Mutating a minibinder against a PTS EIIA domain

The target is a PTS EIIA type-1 domain-containing protein from Liquorilactobacillus.

Target sequence: MFNFLKKNKALEVVCPIAGVLTRLEDVNDQVFSTKMMGDGFAVKPAKGVSTIFSPVDGTVVSLPESKHAVGITTEGGVDVLIHVGIDTVQLNGKGFKTFVKQQQKLNAGDALLEFDEAFMSKQKLDMTVMTIFTGGYDKEITLTEDFGTAVSSKSVLLRG

Starting binder: MKKVKAFLSMTFTYNGKERNALLVGFDNGERFLYFEDDGEYYAYDMKTKELSEISEEEFDEVLEEAEELYKSGSFSSANVRFRLR

All structures and binding effects here are computed, and none has been checked by experiment.

Step 1. Histidine in place of the binder's Lys49 leaves predicted binding about level, and the starting design remains the incumbent. Lysine forms a salt bridge with target Asp79 and a hydrogen bond to the Gly77 backbone. Shorter, mostly neutral histidine gives no reliable pose, so contacts cannot explain the tie.

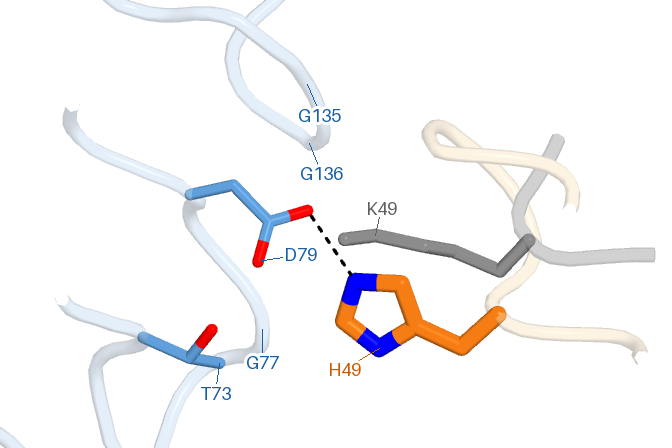
His49 (orange) and the old lysine (gray) near target Gly77 and Asp79 (blue). The close-ups each come from a single predicted structure, whose polar contacts are dashed; the text goes by what most predictions agree on, which may be fewer bonds.

Step 2. The binder takes glutamine in place of Glu18, glutamate in place of Leu23, isoleucine in place of Arg31 and phenylalanine in place of Met46. It ranks about the same and is not kept. The pose changes: Glu23 hydrogen-bonds to target His68 and His83, Ile31 lies against Asp87, Val89 and Gln90, and Phe46 meets Asp29 and Val31. The tie therefore says little about the original contacts.

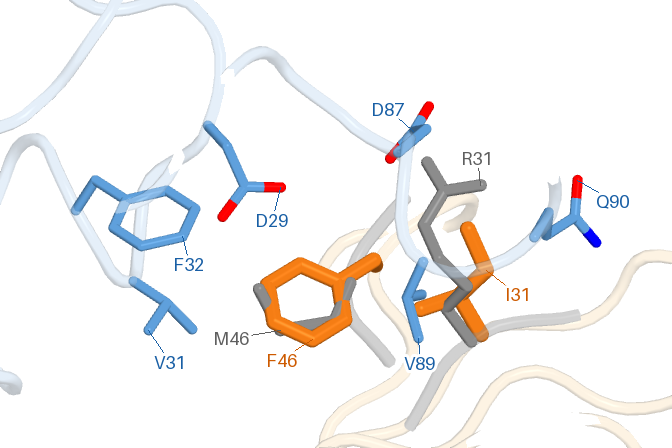
Ile31 and Phe46 near target Val31 and Val89, with the old binder laid onto the new pose.

Step 3. With lysine in place of Phe7 and glutamine in place of Leu23, the binder is predicted to bind worse and is dropped. Leu23 rests against target Met37 and Thr134, while Phe7 only grazes Met37. Polar replacements may suit this greasy patch poorly, though the variant's placement is uncertain.

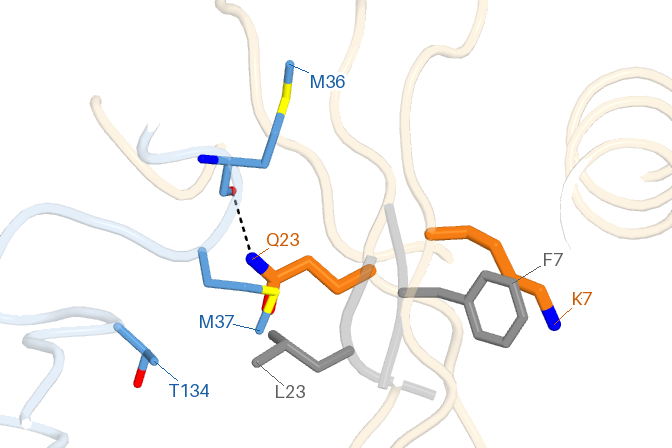
Gln23 and Lys7 near target Met36, Met37 and Thr134.

Step 4. Arginine in place of the binder's Lys5 leaves computed binding essentially unchanged, and the incumbent stays. Both lean on target Met36, probably through the hydrocarbon stretch they share.

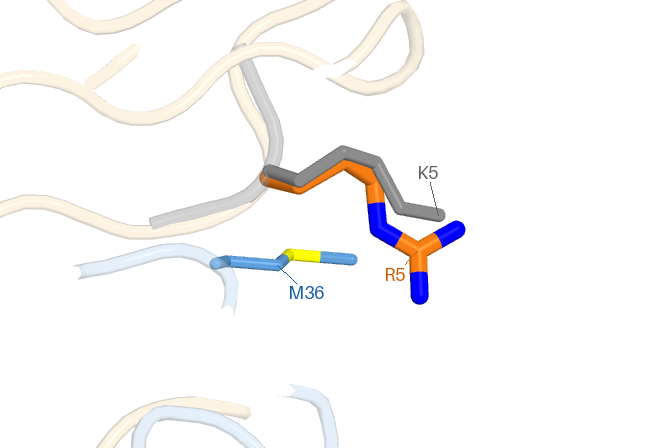
Arg5 beside target Met36.

Step 5. Tyrosine in place of Glu18 and glutamine in place of Arg31 make the modelled interaction weaker, and both are discarded. Binder Glu18 contacts target Gln102, and Arg31 lies along Met37 while hydrogen-bonding to the Thr134 backbone. Glutamine may lack that reach, but no dependable pose confirms this.

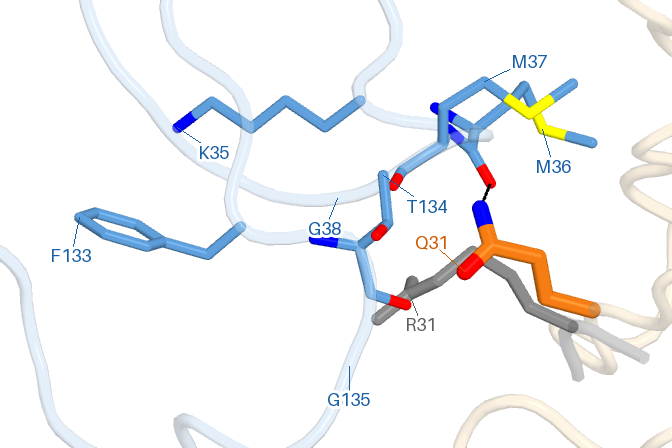
Gln31 near target Met37 and Thr134.

Step 6. With asparagine in place of Thr11 and histidine in place of Phe75, the binder is predicted to bind far better and becomes the incumbent. Thr11, in the first strand, hydrogen-bonded to target Gln102 and the Leu63 backbone. Asn11 gives up the former, keeps the latter and adds bonds to Ser62, one through its own backbone. His75 contacts target Val31 as phenylalanine did. Asparagine's amide, both donor and acceptor, plausibly drives the gain, although neither mutation is tested alone.

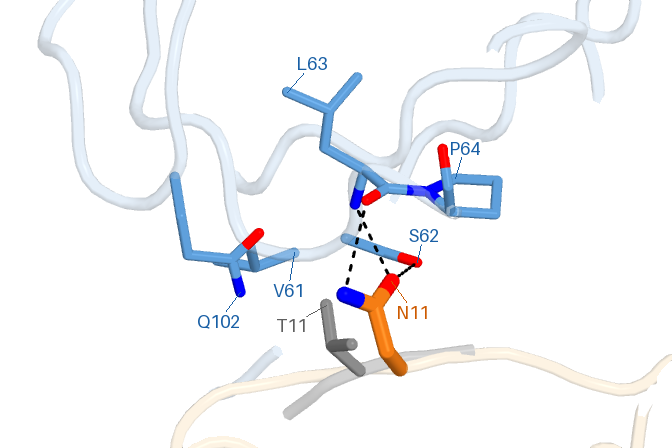
Asn11 among target Ser62, Leu63 and Gln102.

Step 7. Phenylalanine in place of Asn11 and tryptophan in place of Lys49 send computed binding sharply down, so the incumbent stands. No reliable pose emerges. These bulky rings can reproduce neither asparagine's side-chain hydrogen bonds nor lysine's salt bridge with target Asp79, and either loss could matter.

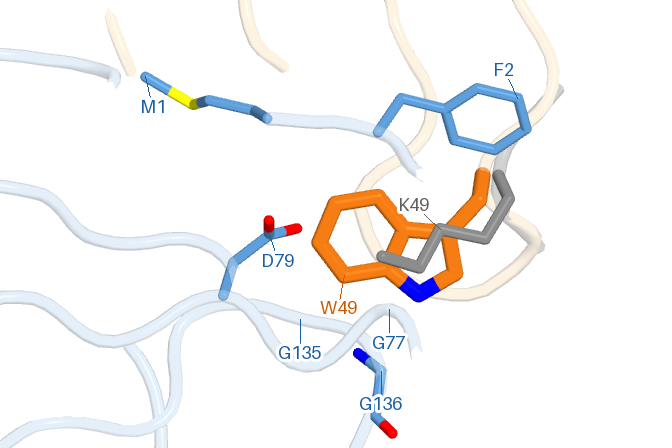
Trp49 near target Gly77 and Asp79, with the variant laid onto the earlier pose.

Step 8. The binder receives phenylalanine in place of Leu8, isoleucine in place of Gly25, phenylalanine in place of Tyr44 and glutamine in place of Met46. It ranks far worse and is dropped. Leu8 fits against target Val31, Phe32 and Met37, and Gly25 skirts Met36 and Met37. Larger side chains might crowd that patch, but the pose is too uncertain to tell.

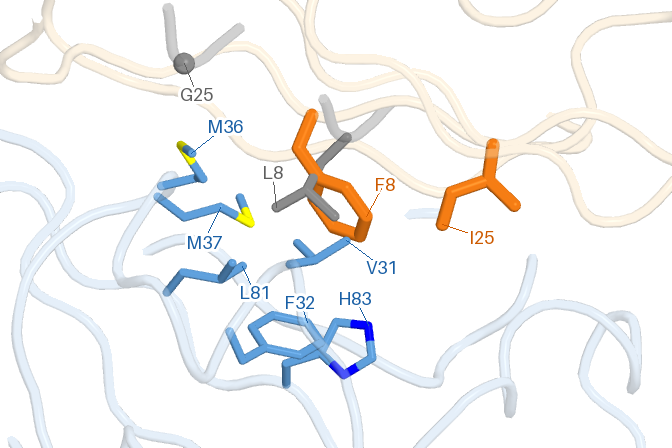
Phe8 and Ile25 near target Val31, Phe32, Met36 and Met37.

Step 9. Tyrosine in place of Glu18, alanine in place of Leu23, phenylalanine in place of Leu33 and arginine in place of Lys49 give what is expected to be a much weaker binder, which is set aside. Arginine preserves the charge that paired with target Asp79, whereas alanine offers less surface to Met37 and Thr134. Without a trustworthy pose, the cause stays open.

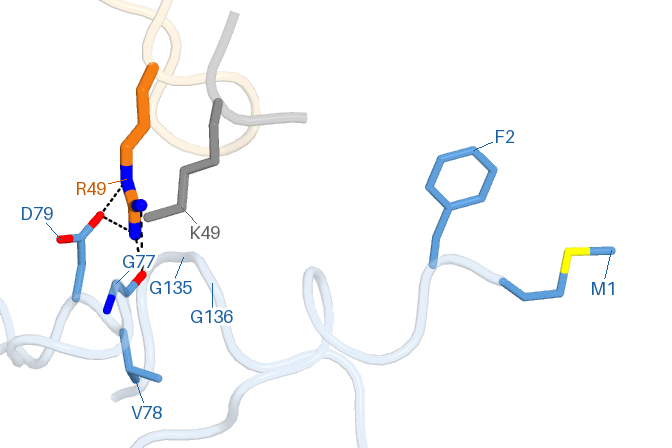
Arg49 near target Gly77 and Asp79.

Step 10. With isoleucine in place of Leu23 and methionine in place of Ala78, the modelled interaction gets much weaker, and neither is kept. Isoleucine branches closer to the backbone, so shape may matter beside target Met37. Alternatively, methionine may be too long where binder Ala78 just brushes target Asp29, Asp87 and Val89. The complex is not reliably resolved.

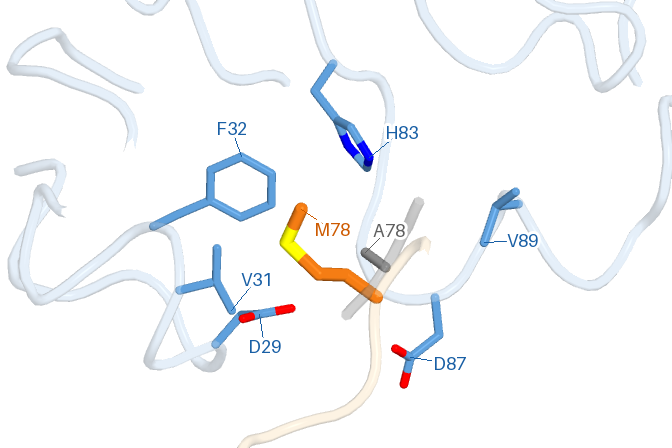
Met78 near target Asp29, Asp87 and Val89.

Step 11. The binder takes arginine in place of Gly25, phenylalanine in place of His75, serine in place of Ala78 and asparagine in place of Arg81. It is predicted to bind far worse and is discarded, with its pose in doubt. Arg81 had contacted target Val89 and hydrogen-bonded to Asn92, which asparagine may not reach. Arg25 also brings bulk and charge to a position bordering the target's methionines.

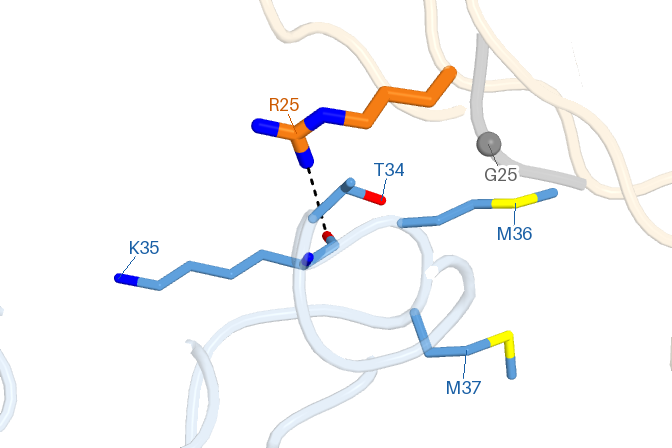
Arg25 near target Met36 and Met37.

Step 12. Tyrosine in place of both Met10 and Leu23, phenylalanine in place of Tyr44 and asparagine in place of Ser76 rank far worse, leaving the incumbent unchanged. Binder Ser76 had hydrogen-bonded to target Asp87. The new rings could crowd target Ser62 and Met37, but no credible pose is available to check.

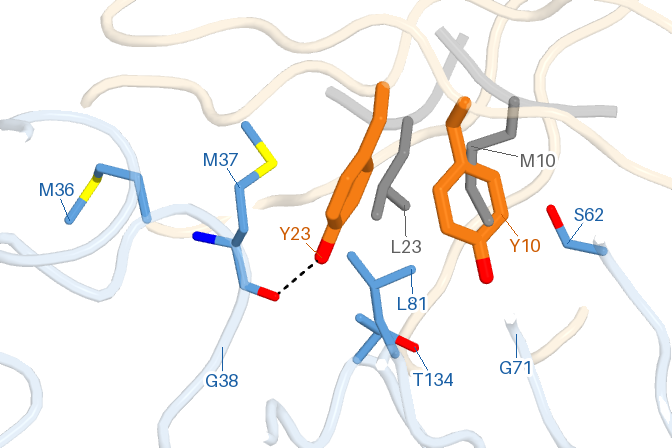
Tyr23 and Tyr10 near target Met37, Ser62 and Thr134.

Step 13. Lysine in place of Tyr44 makes computed binding go up, and this design becomes the incumbent. Neither residue, on the binder's fourth strand, makes steady contact with the target. Binder Glu18 settles against target Gln102 elsewhere, but the contacts do not really explain the gain.

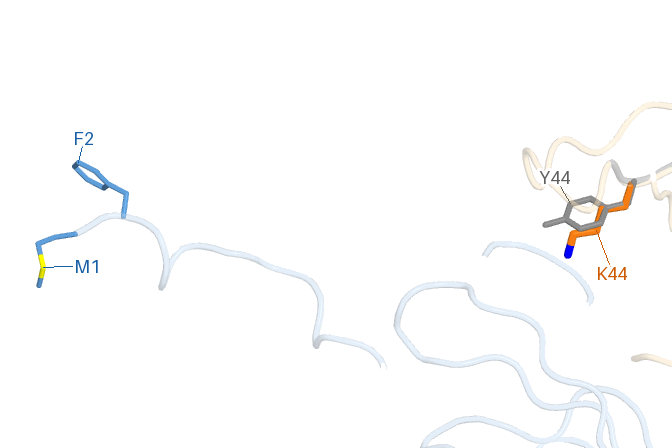
Lys44 with target Met1 and Phe2.

Step 14. With histidine in place of Glu18, leucine in place of Val24, methionine in place of Phe26 and glycine in place of Arg31, the design is expected to be a far weaker binder and is dropped. Arg31 now lies against target Met37 and Thr134 and hydrogen-bonds to both backbones. Removing its side chain is a plausible cause, though four mutations and an uncertain pose prevent attribution.

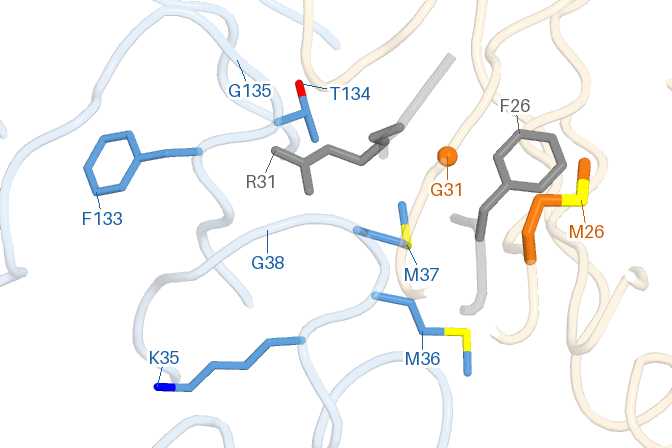
Gly31 and Met26 near target Met36, Met37 and Thr134.

Step 15. The binder gets leucine in place of Phe12, isoleucine in place of Thr13, and lysine in place of both Met46 and Ser76. The modelled interaction gets stronger, and all four enter the incumbent. Lys46 loses methionine's contacts with target Gly135 and Gly136 but adds a salt bridge to Asp79, already paired with binder Lys49. Ile13 rests on target Gln102 and Gln103, while Asn11 takes over the hydrogen bond to Gln102. Leu12 and Lys76 make only glancing contact. The extra charge pair may help, but it is not isolated.

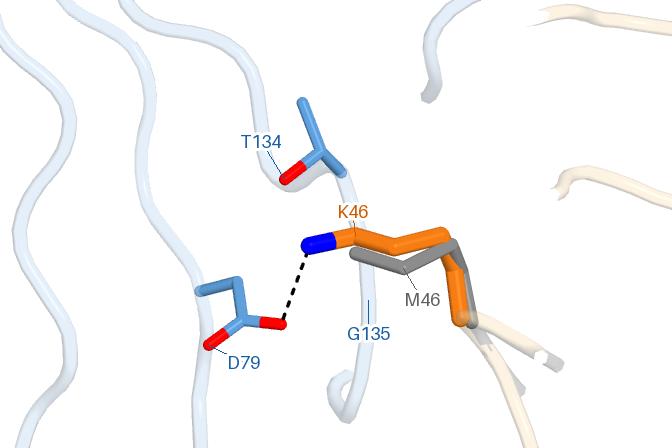
Lys46 beside target Asp79, Thr134 and Gly135.

Step 16. Glycine in place of the binder's Ala6 ranks level with the incumbent and is not adopted. Contact with target Met36 fades, suggesting that alanine's methyl group contributes little.

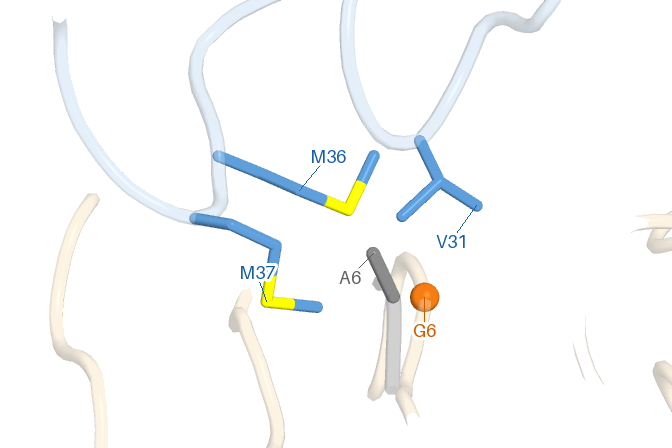
Gly6 near target Val31, Met36 and Met37.

Step 17. Tyrosine in place of Phe7, tryptophan in place of Met10, leucine in place of Ile13 and tyrosine in place of Asp27 are predicted to bind far worse and are discarded. Binder Trp10 gains contact with target Ser62, Gly71 and Leu81, and Tyr27 with Thr34 and Met36. However, binder Leu8 leaves target Val31 and Phe32, Lys5 leaves Met36, and Leu13 loses Gln102. The added bulk may displace better-fitting contacts.

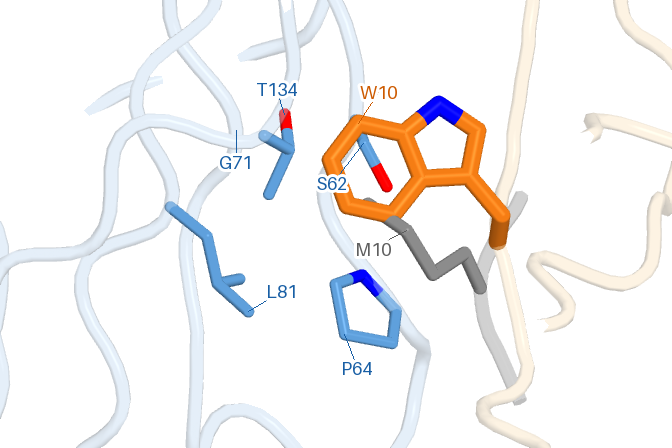
Trp10 near target Ser62, Gly71 and Leu81.

Step 18. With methionine in place of Leu8, arginine in place of Asn11, and tyrosine in place of both Ile13 and Leu23, computed binding goes down steeply and the incumbent holds. Arg11 keeps its backbone bond to target Ser62 but loses asparagine's other hydrogen bonds, and Met8 no longer meets Val31 or Phe32. These losses may outweigh Tyr23's new bond to the target's Met37 backbone.

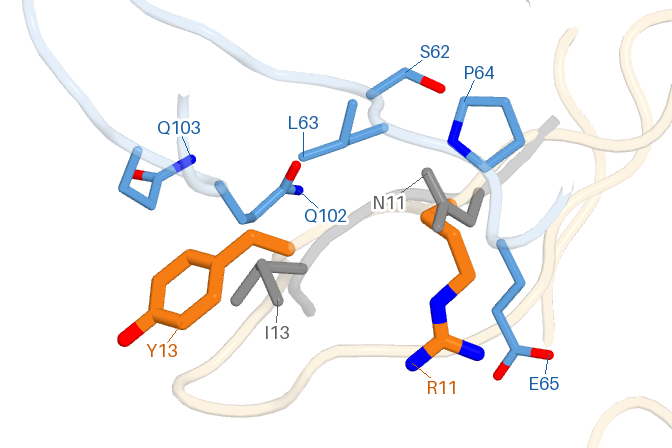
Arg11 and Tyr13 near target Ser62, Leu63, Gln102 and Gln103.

The best design comes from step 15 and carries Asn11, Leu12, Ile13, Lys44, Lys46, His75 and Lys76. It is predicted to bind far better than the start, with a confidently modelled interface.

Final binder: MKKVKAFLSMNLIYNGKERNALLVGFDNGERFLYFEDDGEYYAKDKKTKELSEISEEEFDEVLEEAEELYKSGSHKSANVRFRLR

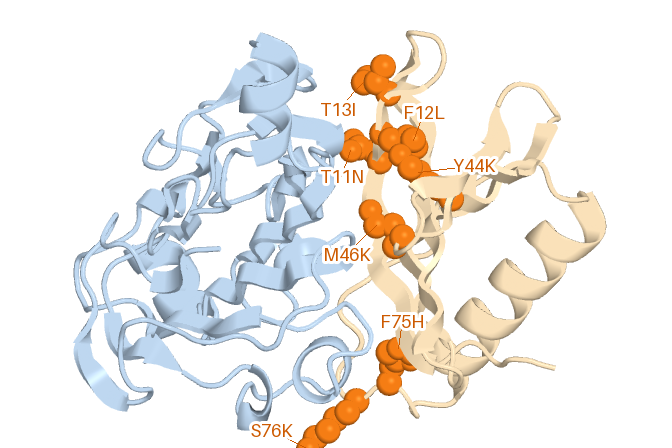
The final complex, with the target pale blue, the binder pale orange and mutated side chains as orange spheres.

For this target, the predictions favor a compact hydrogen-bonding side chain at binder position 11, where asparagine engages target Ser62, Leu63 and Gln102, with Ile13 against Gln102 and Gln103. They favor leucines at binder positions 8 and 23 to cover target Val31, Phe32, Met37 and Thr134. The long binder Arg31 reaches the backbone of target Met36, Met37 and Thr134, and lysines at 46 and 49 complement target Asp79. Binder His75, Asn79 and Arg81 add contacts with target Val31, Val89 and Asn92, respectively, while positions 5 and 6 tolerate conservative changes.

The predictions discourage added bulk at binder positions 8, 10, 11, 23 and 25, and the loss of Arg31 in this pose. These cautions come from combined mutations, often with uncertain poses, so each remains an inference.